# Mutating a nanobody against the nickel metallochaperone HypA

The target is the hydrogenase maturation nickel metallochaperone HypA from Erythrobacteraceae.

Target sequence: MHETGIVRGLVRHLDALAQDAGAIAIDRVHVSLGALSQFSPAHFREHFEEEIEGTIAQGAQLEIEEASDPADPDALHVVIRSVDLDIPDDAS

Starting nanobody, numbered sequentially along the chain: QVQLVETGGGLVQAGGSLRLSCATSGFSLKDYIAGWYRQAPGKERELVASINVVGNAYYADSVKGRFTISRDNAKNTISLEMNSLKPDDTAVYYCNIREAGNRDDSNWGQGTQVTVSS

Predicted starting complex, target first:
Amino acid sequence: MHETGIVRGLVRHLDALAQDAGAIAIDRVHVSLGALSQFSPAHFREHFEEEIEGTIAQGAQLEIEEASDPADPDALHVVIRSVDLDIPDDAS
Amino acid sequence: QVQLVETGGGLVQAGGSLRLSCATSGFSLKDYIAGWYRQAPGKERELVASINVVGNAYYADSVKGRFTISRDNAKNTISLEMNSLKPDDTAVYYCNIREAGNRDDSNWGQGTQVTVSS
Repeated sequence: MHETGIVRGLVRHLDALAQDAGAIAIDRVHVSLGALSQFSPAHFREHFEEEIEGTIAQGAQLEIEEASDPADPDALHVVIRSVDLDIPDDAS
Repeated sequence: QVQLVETGGGLVQAGGSLRLSCATSGFSLKDYIAGWYRQAPGKERELVASINVVGNAYYADSVKGRFTISRDNAKNTISLEMNSLKPDDTAVYYCNIREAGNRDDSNWGQGTQVTVSS
């Protein structure tokens, strides 16, 4: 699977999640790079930062965790661990 | 240097309209979340409306249907069209810009007074 295609799919998923929640932006995304995903943190960050330009995820801070166990069921994948959404607080 | 200057405030009768404008300089507006906040005497500053980098707008419940936020990235301008104004809308209105993930790093203008008389 092409690396740009993987990152683009993740960003589309993030966009849908933020839209459903009524968020104005995404503040932080925490991902885990599977031991066999073939991404380095620097490589993933470069693609991610390119793909979020002009989307609801633009400006999101990216935290990257490298998984070390190649026997993990998610070893071949990039997994979103958590997302911090910027939801406008209209009560304050 | 980043600068935000609000204009367009004034005194208006209830039911009237005003258009606020925020002139921005010193940065590329297209990359920022922009917003309008207001603060009445003795109250905390509150979000009125915000508009993200893709142009989606969000409004406080108290102003939905009456106010419209917009941005013109080419002219570095953020606007707030306010219709059907109520005395409760009386406040100093501030524009701001910020990046996602850096809420505490936002920049504010000096504000423009809006006074709505009954």

Nothing here has been measured in an assay; all structures and effects on binding are a model's predictions.

## CDR2 and CDR3 at the target surface

The first variant combines I51W in CDR2 with R103F in CDR3 and is predicted to be strongly deleterious. In the starting nanobody, Ile51 only grazes target Ile24, while Arg103 forms salt bridges with target Asp27 and Asp86 and a hydrogen bond to the Leu85 backbone. The variant cannot be placed reliably on HypA. Phenylalanine lacks arginine's polar groups, and tryptophan may be too bulky, but their effects cannot be separated. The starting design remains the parent sequence.

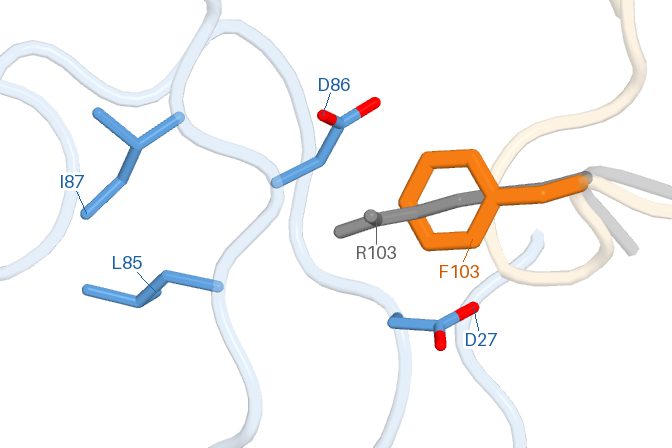
R103F beside target Asp27, Leu85 and Asp86, with the old side chain in gray, the new one in orange and target residues in blue. Here and below, any dashes link polar atoms that lie close in one sampled model; a bond that most other predictions lack is treated as absent in the text.

Y58A, in CDR2, is predicted to weaken binding. The nanobody's Tyr58 lies against target Gly22, Ala23, Ile24 and Pro88 and hydrogen-bonds to the Ala23 backbone. With alanine, no dependable binding mode emerges, probably because a methyl group is too short to cover this largely nonpolar patch.

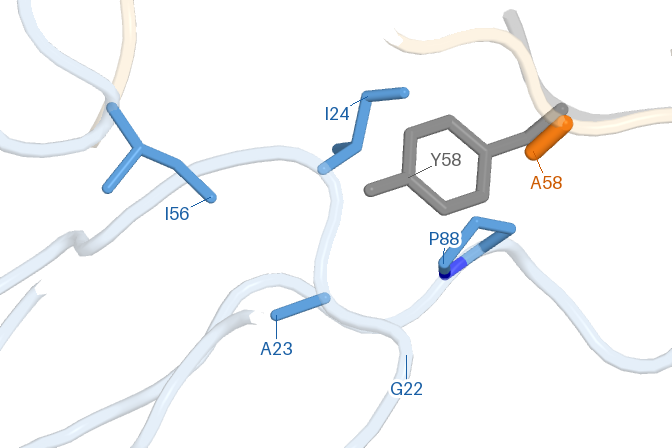
Y58A with target Gly22, Ala23, Ile24 and Pro88.

The CDR3 mutation A100S is predicted to be neutral. Ala100 rests on target Gly59, whereas serine makes only glancing contact there and with neighbors such as Asp27 and Gln58. The small added hydroxyl seems tolerated without finding a useful partner, and alanine stays.

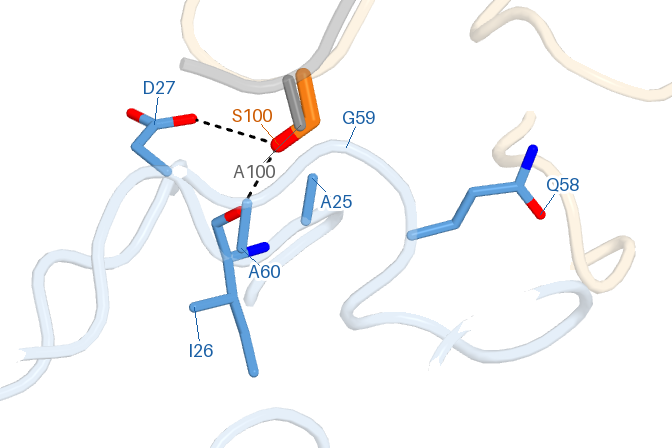
A100S among target Ala25 to Asp27 and Gln58 to Ala60.

Pairing D31E in CDR1 with V53W in CDR2 leaves predicted binding about the same. Asp31 hydrogen-bonds to target Gln58, which Glu31 merely brushes. Trp53 keeps valine's contact with Gln58, reaches target Ala25 and Ile56, and bonds to the Thr55 backbone. A gain may be offsetting a loss, or neither may matter much. Neither mutation is kept.

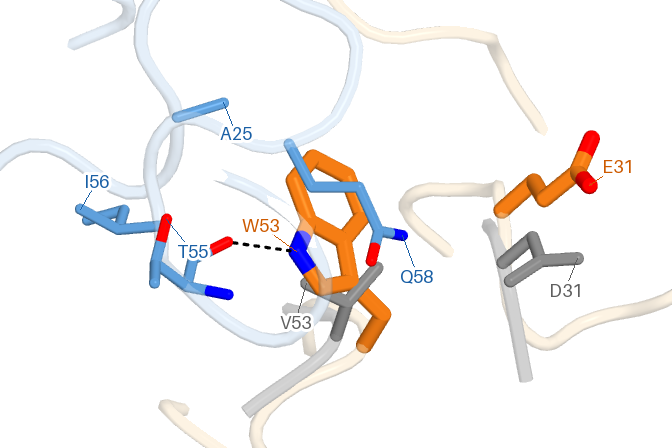
V53W and D31E with target Ala25, Thr55, Ile56 and Gln58.

## Around target Ile24 and Gln58

S50I, in CDR2, is predicted to strengthen binding. Ser50 scarcely reaches target Ile24 and Pro88, but isoleucine settles against Ile24. Replacing a small polar group with a branched hydrocarbon plausibly buries more of that hydrophobic side chain. Ile50 enters the parent sequence.

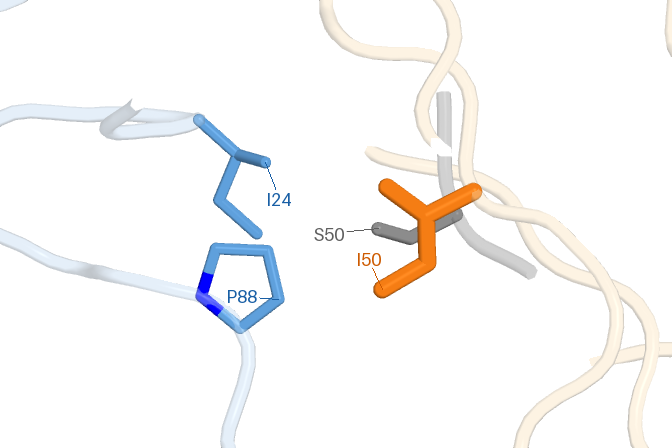
S50I next to target Ile24 and Pro88.

The V53P variant underperforms in silico. Val53 sits against target Gln58, and proline retains only a trace of that contact, although the nanobody's Val54 gains one with target Gly54. Proline restricts the backbone and may bend CDR2 into a less suitable shape.

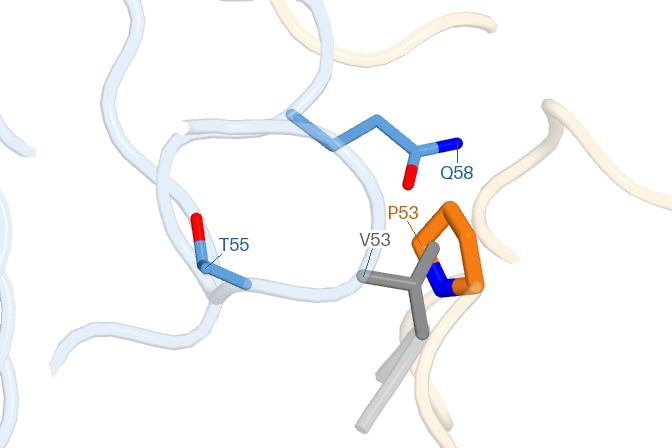
V53P near target Thr55 and Gln58.

Y58M is predicted to be beneficial. Methionine covers the same target residues as tyrosine (Gly22, Ala23, Ile24 and Pro88) and also reaches Ser92. The hydrogen bond to Ala23 disappears, as does the contact between nanobody Ile33 and target Ile24. Taken with the alanine result, this suggests that position 58 needs nonpolar reach more than a ring or a hydroxyl. Met58 joins Ile50 in the parent sequence.

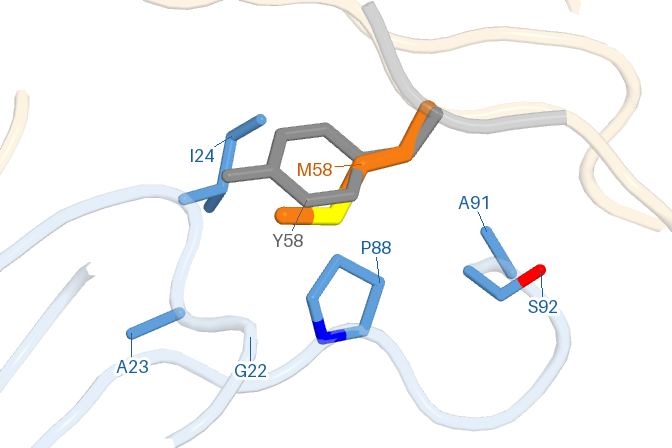
Y58M with target Gly22 to Ile24, Pro88 and Ser92.

## Target Asp86, Gly59 and the neighboring surface

Combining the reversion M58Y with A100Y gives a variant that is far inferior by the score. In the parent sequence, Met58 spans the patch around target Ile24, and Ala100 lightly touches target Ala25, Gln58 and Gly59. The variant's placement is uncertain. Undoing Y58M should cost something, but tyrosine at 58 has already supported a defined complex, so the large ring at 100 probably adds harm of its own.

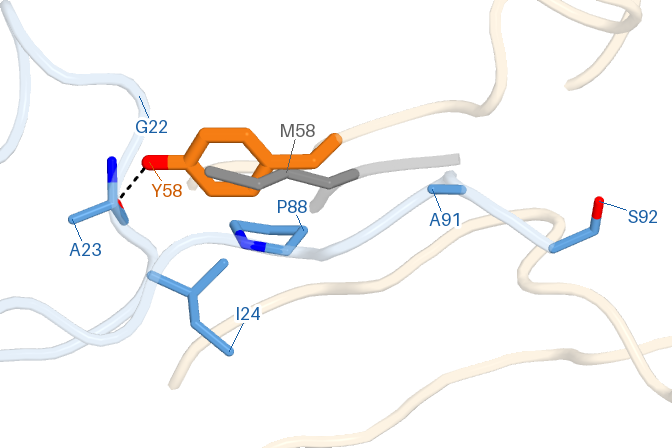
M58Y with target Gly22 to Ile24, Pro88 and Ser92.

V53S and R98N together are predicted to weaken binding greatly. The nanobody's Val53 contacts target Gln58, and Arg98 in CDR3 forms a salt bridge with target Asp86; once both are mutated, the model finds no trustworthy arrangement. Short, neutral asparagine cannot replace the ion pair, and serine offers less nonpolar surface than valine. Either could be responsible.

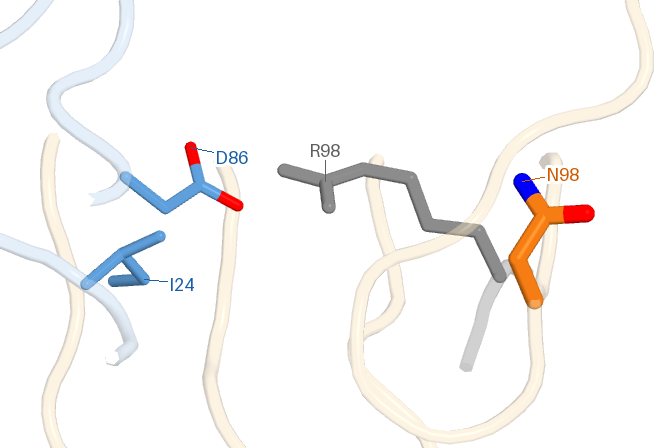
R98N, laid onto the parent's pose, with target Ile24 and Asp86.

The adjacent mutations A100G and G101K underperform by a wide margin in silico. Position 100 makes only faint contacts before and after. Gly101 is likewise peripheral, while Lys101 leans on target Asp86 and bonds through its backbone to Asp27. Meanwhile, nanobody Arg103 loses its packing and salt bridge with Asp86. Lysine may compete for that space, or glycine at 100 may loosen the loop. Adding positive charge near acidic residues does not guarantee a gain.

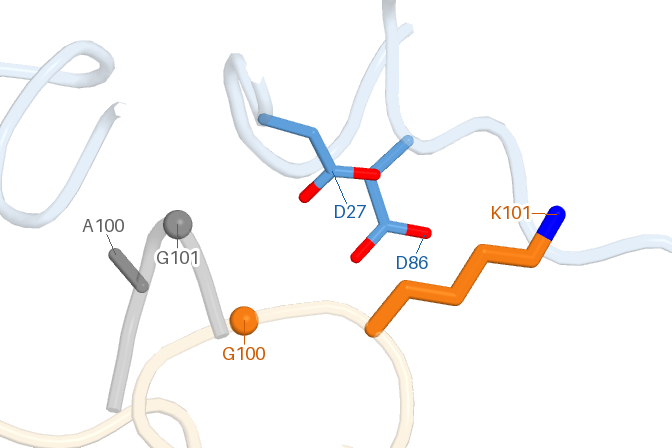
G101K and A100G with target Asp27 and Asp86, the parent laid onto the variant's pose.

In CDR2, I50D with N52G is predicted to be strongly deleterious. Asp50 still meets target Ile24, but Gly52 gives up asparagine's packing and hydrogen bond there. Nanobody Val53 and Met58 lose contact with target Gln58 and Ala23, respectively, while nanobody Leu47 gains target Pro88 and Asn56 bonds to the Ile24 backbone. Pressing a carboxylate against a hydrocarbon is a likely cost, though the missing side chain at 52 may also contribute.

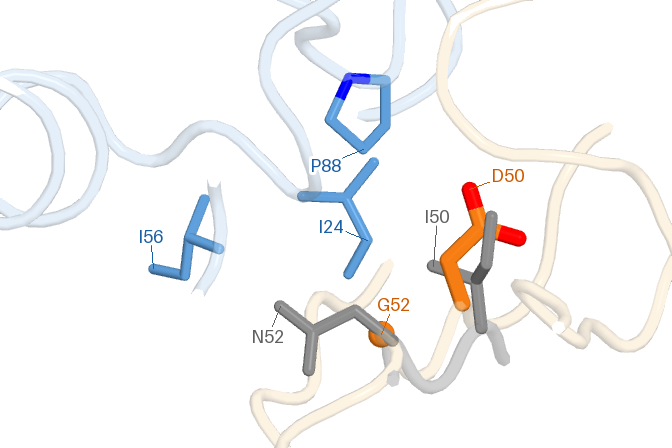
I50D and N52G beside target Ile24, Ile56 and Pro88.

A variant carrying Y59F and R98P is far inferior by the score. In the parent sequence, Tyr59 shares a backbone hydrogen bond with target Ser92, and Arg98 pairs with target Asp86. The variant yields no reliable complex. Phenylalanine could make the same backbone bond, so suspicion falls on proline, which removes the charge and constrains CDR3, although neither mutation is tested alone.

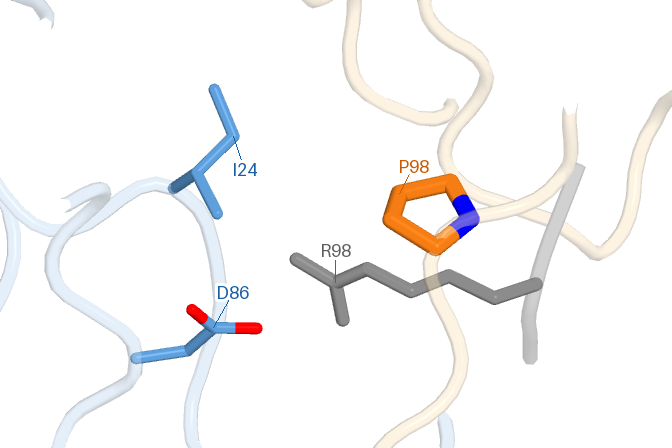
R98P, superimposed on the parent's pose, with target Ile24 and Asp86.

## The CDR3 loop and the CDR2 face

N52S in CDR2 together with N102G in CDR3 is predicted to strengthen binding greatly. Ser52 stays against target Ile24 without asparagine's hydrogen bond. Asn102 has no steady partner, and Gly102 only skims target Asp27, but the surrounding contacts reorganize. Ala100 settles on target Gly59, the Gly101 backbone bonds to Asp27, and Arg103 trades its salt bridges with Asp27 and Asp86 for a hydrogen bond to the Gly59 backbone.

Glycine permits backbone angles that other residues disfavor, which may let CDR3 fit more closely, but the gain belongs to the pair. Both mutations enter the parent sequence.

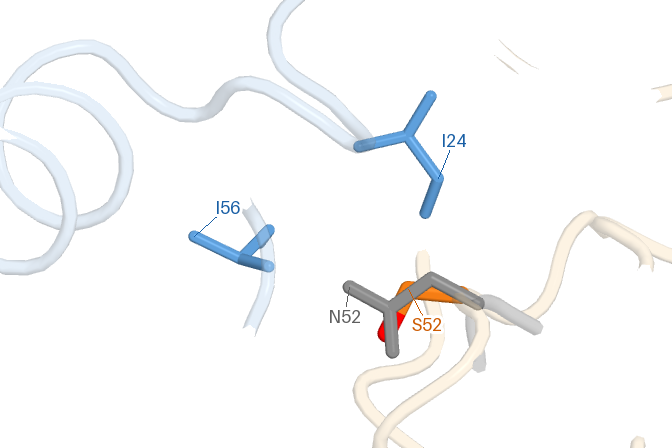
N52S with target Ile24 and Ile56.

G102S is predicted to be deleterious. Serine has no lasting contact with HypA, and the newly gained interactions vanish: nanobody Ala100 and Arg103 with target Gly59, and Gly101 with target Asp27. This supports the inference that Gly102 acts through loop shape, since its own contact with Asp27 is so faint.

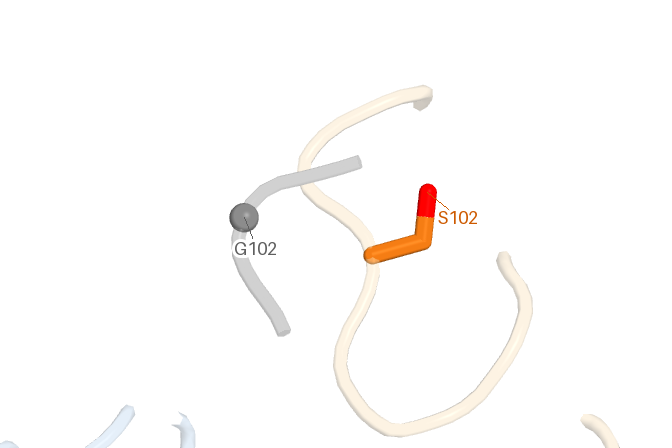
G102S, with the parent laid onto the variant's pose and no target residue near enough to draw.

The double reversion I50S and M58Y underperforms heavily in silico. In the parent sequence, Ile50 now contacts target Ile24 and Pro88, whereas serine hardly reaches Ile24. Of methionine's partners, Tyr58 keeps only Pro88. Nanobody Tyr59 and framework Lys64 also lose their hydrogen bonds to target Ser92, and relief of a like-charge approach between nanobody Asp31 and target Glu53 does not compensate. The hydrophobic pair appears to remain important after the CDR3 rearrangement.

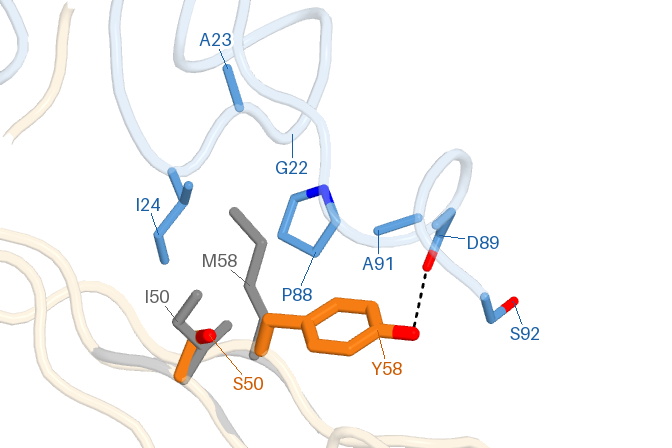
M58Y and I50S with target Gly22 to Ile24, Pro88 and Ser92.

I51V plus Y59Q is predicted to be neutral. Either residue at 51 only grazes target Ile24, and Gln59 preserves the bond to target Ser92, as is reasonable for an interaction between backbones. Nanobody Asp61 gains a backbone bond with target Asp90, while Ile50 loses target Pro88. The parent sequence is unchanged.

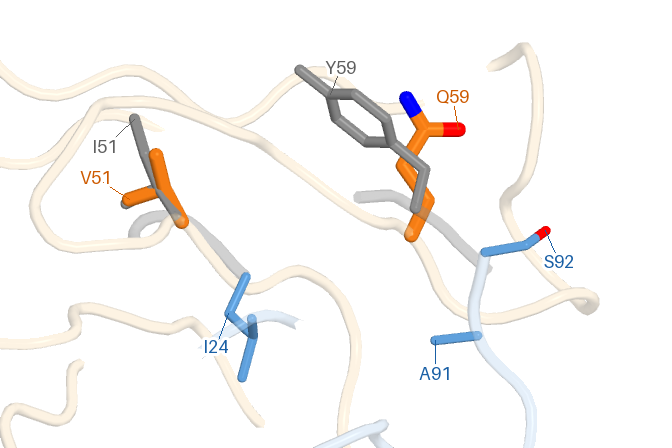
Y59Q and I51V near target Ile24, Ala91 and Ser92.

## Along target Thr55 to Gln61

V54D with A100H is predicted to weaken binding sharply. The nanobody's Val54 lies against target Thr55 and Ile56, and Ala100 against target Gly59; the variant has no well-defined position on HypA. Aspartate brings charge to a mostly nonpolar contact, and histidine brings bulk close to the target backbone. Both are plausible causes.

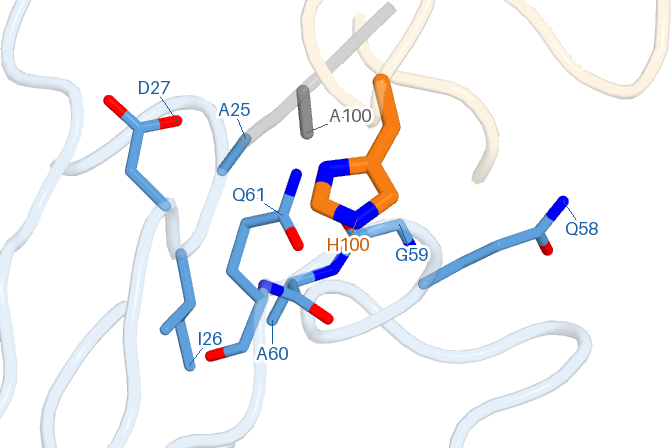
A100H, laid onto the parent's pose, with target Ala25 to Asp27 and Gln58 to Gln61.

On its own, A100N is far inferior by the score. Asparagine keeps alanine's contact with target Gly59 and adds hydrogen bonds to the backbones of Ile26, Gln58 and Gly59, while nanobody Arg103 loses its bond to Gly59. These contacts do not readily explain so large a drop. Crowding, or the cost of stripping water from the amide, may outweigh the new bonds.

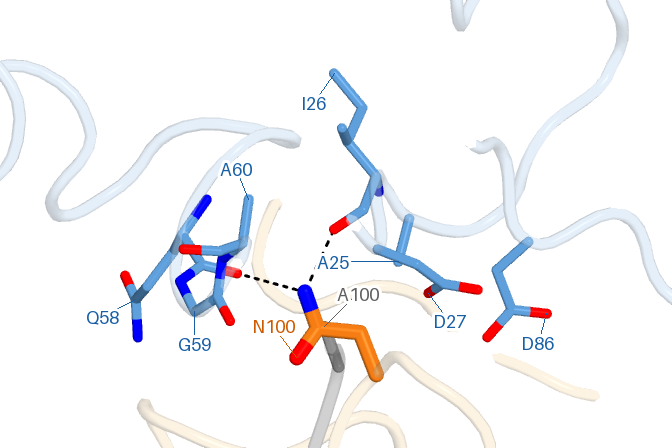
A100N among target Ile26, Asp27, Gln58 and Gly59.

G102P is predicted to be strongly deleterious. Where glycine skims target Asp27, proline presses against target Gln61, and nanobody Met58, Tyr59 and Lys64 all lose their contacts with target Ser92. A rigid residue in CDR3 may shift the whole nanobody enough to disturb another part of the interface. Gly102 stays.

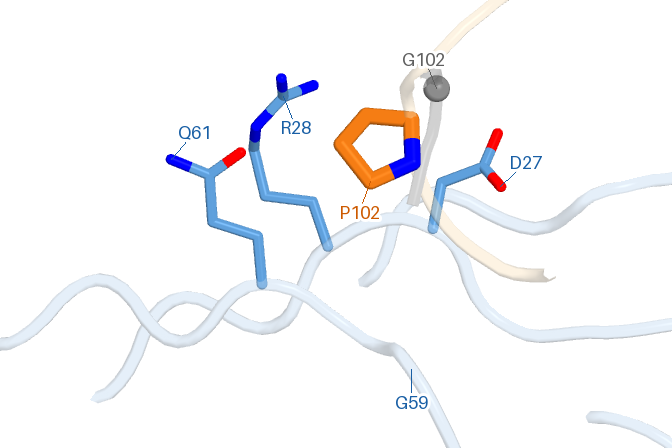
G102P with target Asp27, Arg28, Gly59 and Gln61.

## The interface as a whole

The best design carries S50I, N52S, Y58M and N102G. It far outperforms the starting nanobody in silico, and its interface is modelled with confidence.

Final sequence: QVQLVETGGGLVQAGGSLRLSCATSGFSLKDYIAGWYRQAPGKERELVAIISVVGNAMYADSVKGRFTISRDNAKNTISLEMNSLKPDDTAVYYCNIREAGGRDDSNWGQGTQVTVSS

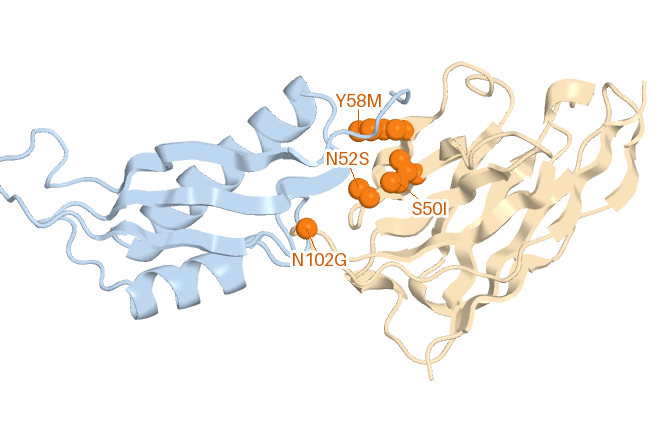
The final complex, with HypA in pale blue, the nanobody in pale orange and side chains that differ from the start as orange spheres.

The predictions favor a binder that covers target Ile24 and Pro88 with nonpolar side chains: branched isoleucine at 50 and long, flexible methionine at 58. Nearby, serine at 52 suffices against Ile24, and Val54 covers target Thr55 and Ile56. The backbone of nanobody residue 59 and the framework residue Lys64 hold target Ser92, and the side chain at 59 appears replaceable.

In CDR3, they favor a small residue at 100 against target Gly59, with alanine and serine about equal, and glycine at 102, which seems to let the Gly101 backbone reach target Asp27. Arg98 retains its salt bridge to target Asp86 and looks worth preserving, although it is only mutated alongside other positions. The salt bridges of Arg103 are absent from the best design.

The predictions disfavor alanine at 58, proline at 53, asparagine at 100, and serine or proline at 102. Paired mutations also caution, less directly, against aspartate at 50 or 54 and rings at 100. Overall, they reward nonpolar coverage by CDR2 and a close-fitting CDR3 backbone more consistently than added side-chain hydrogen bonds or charges.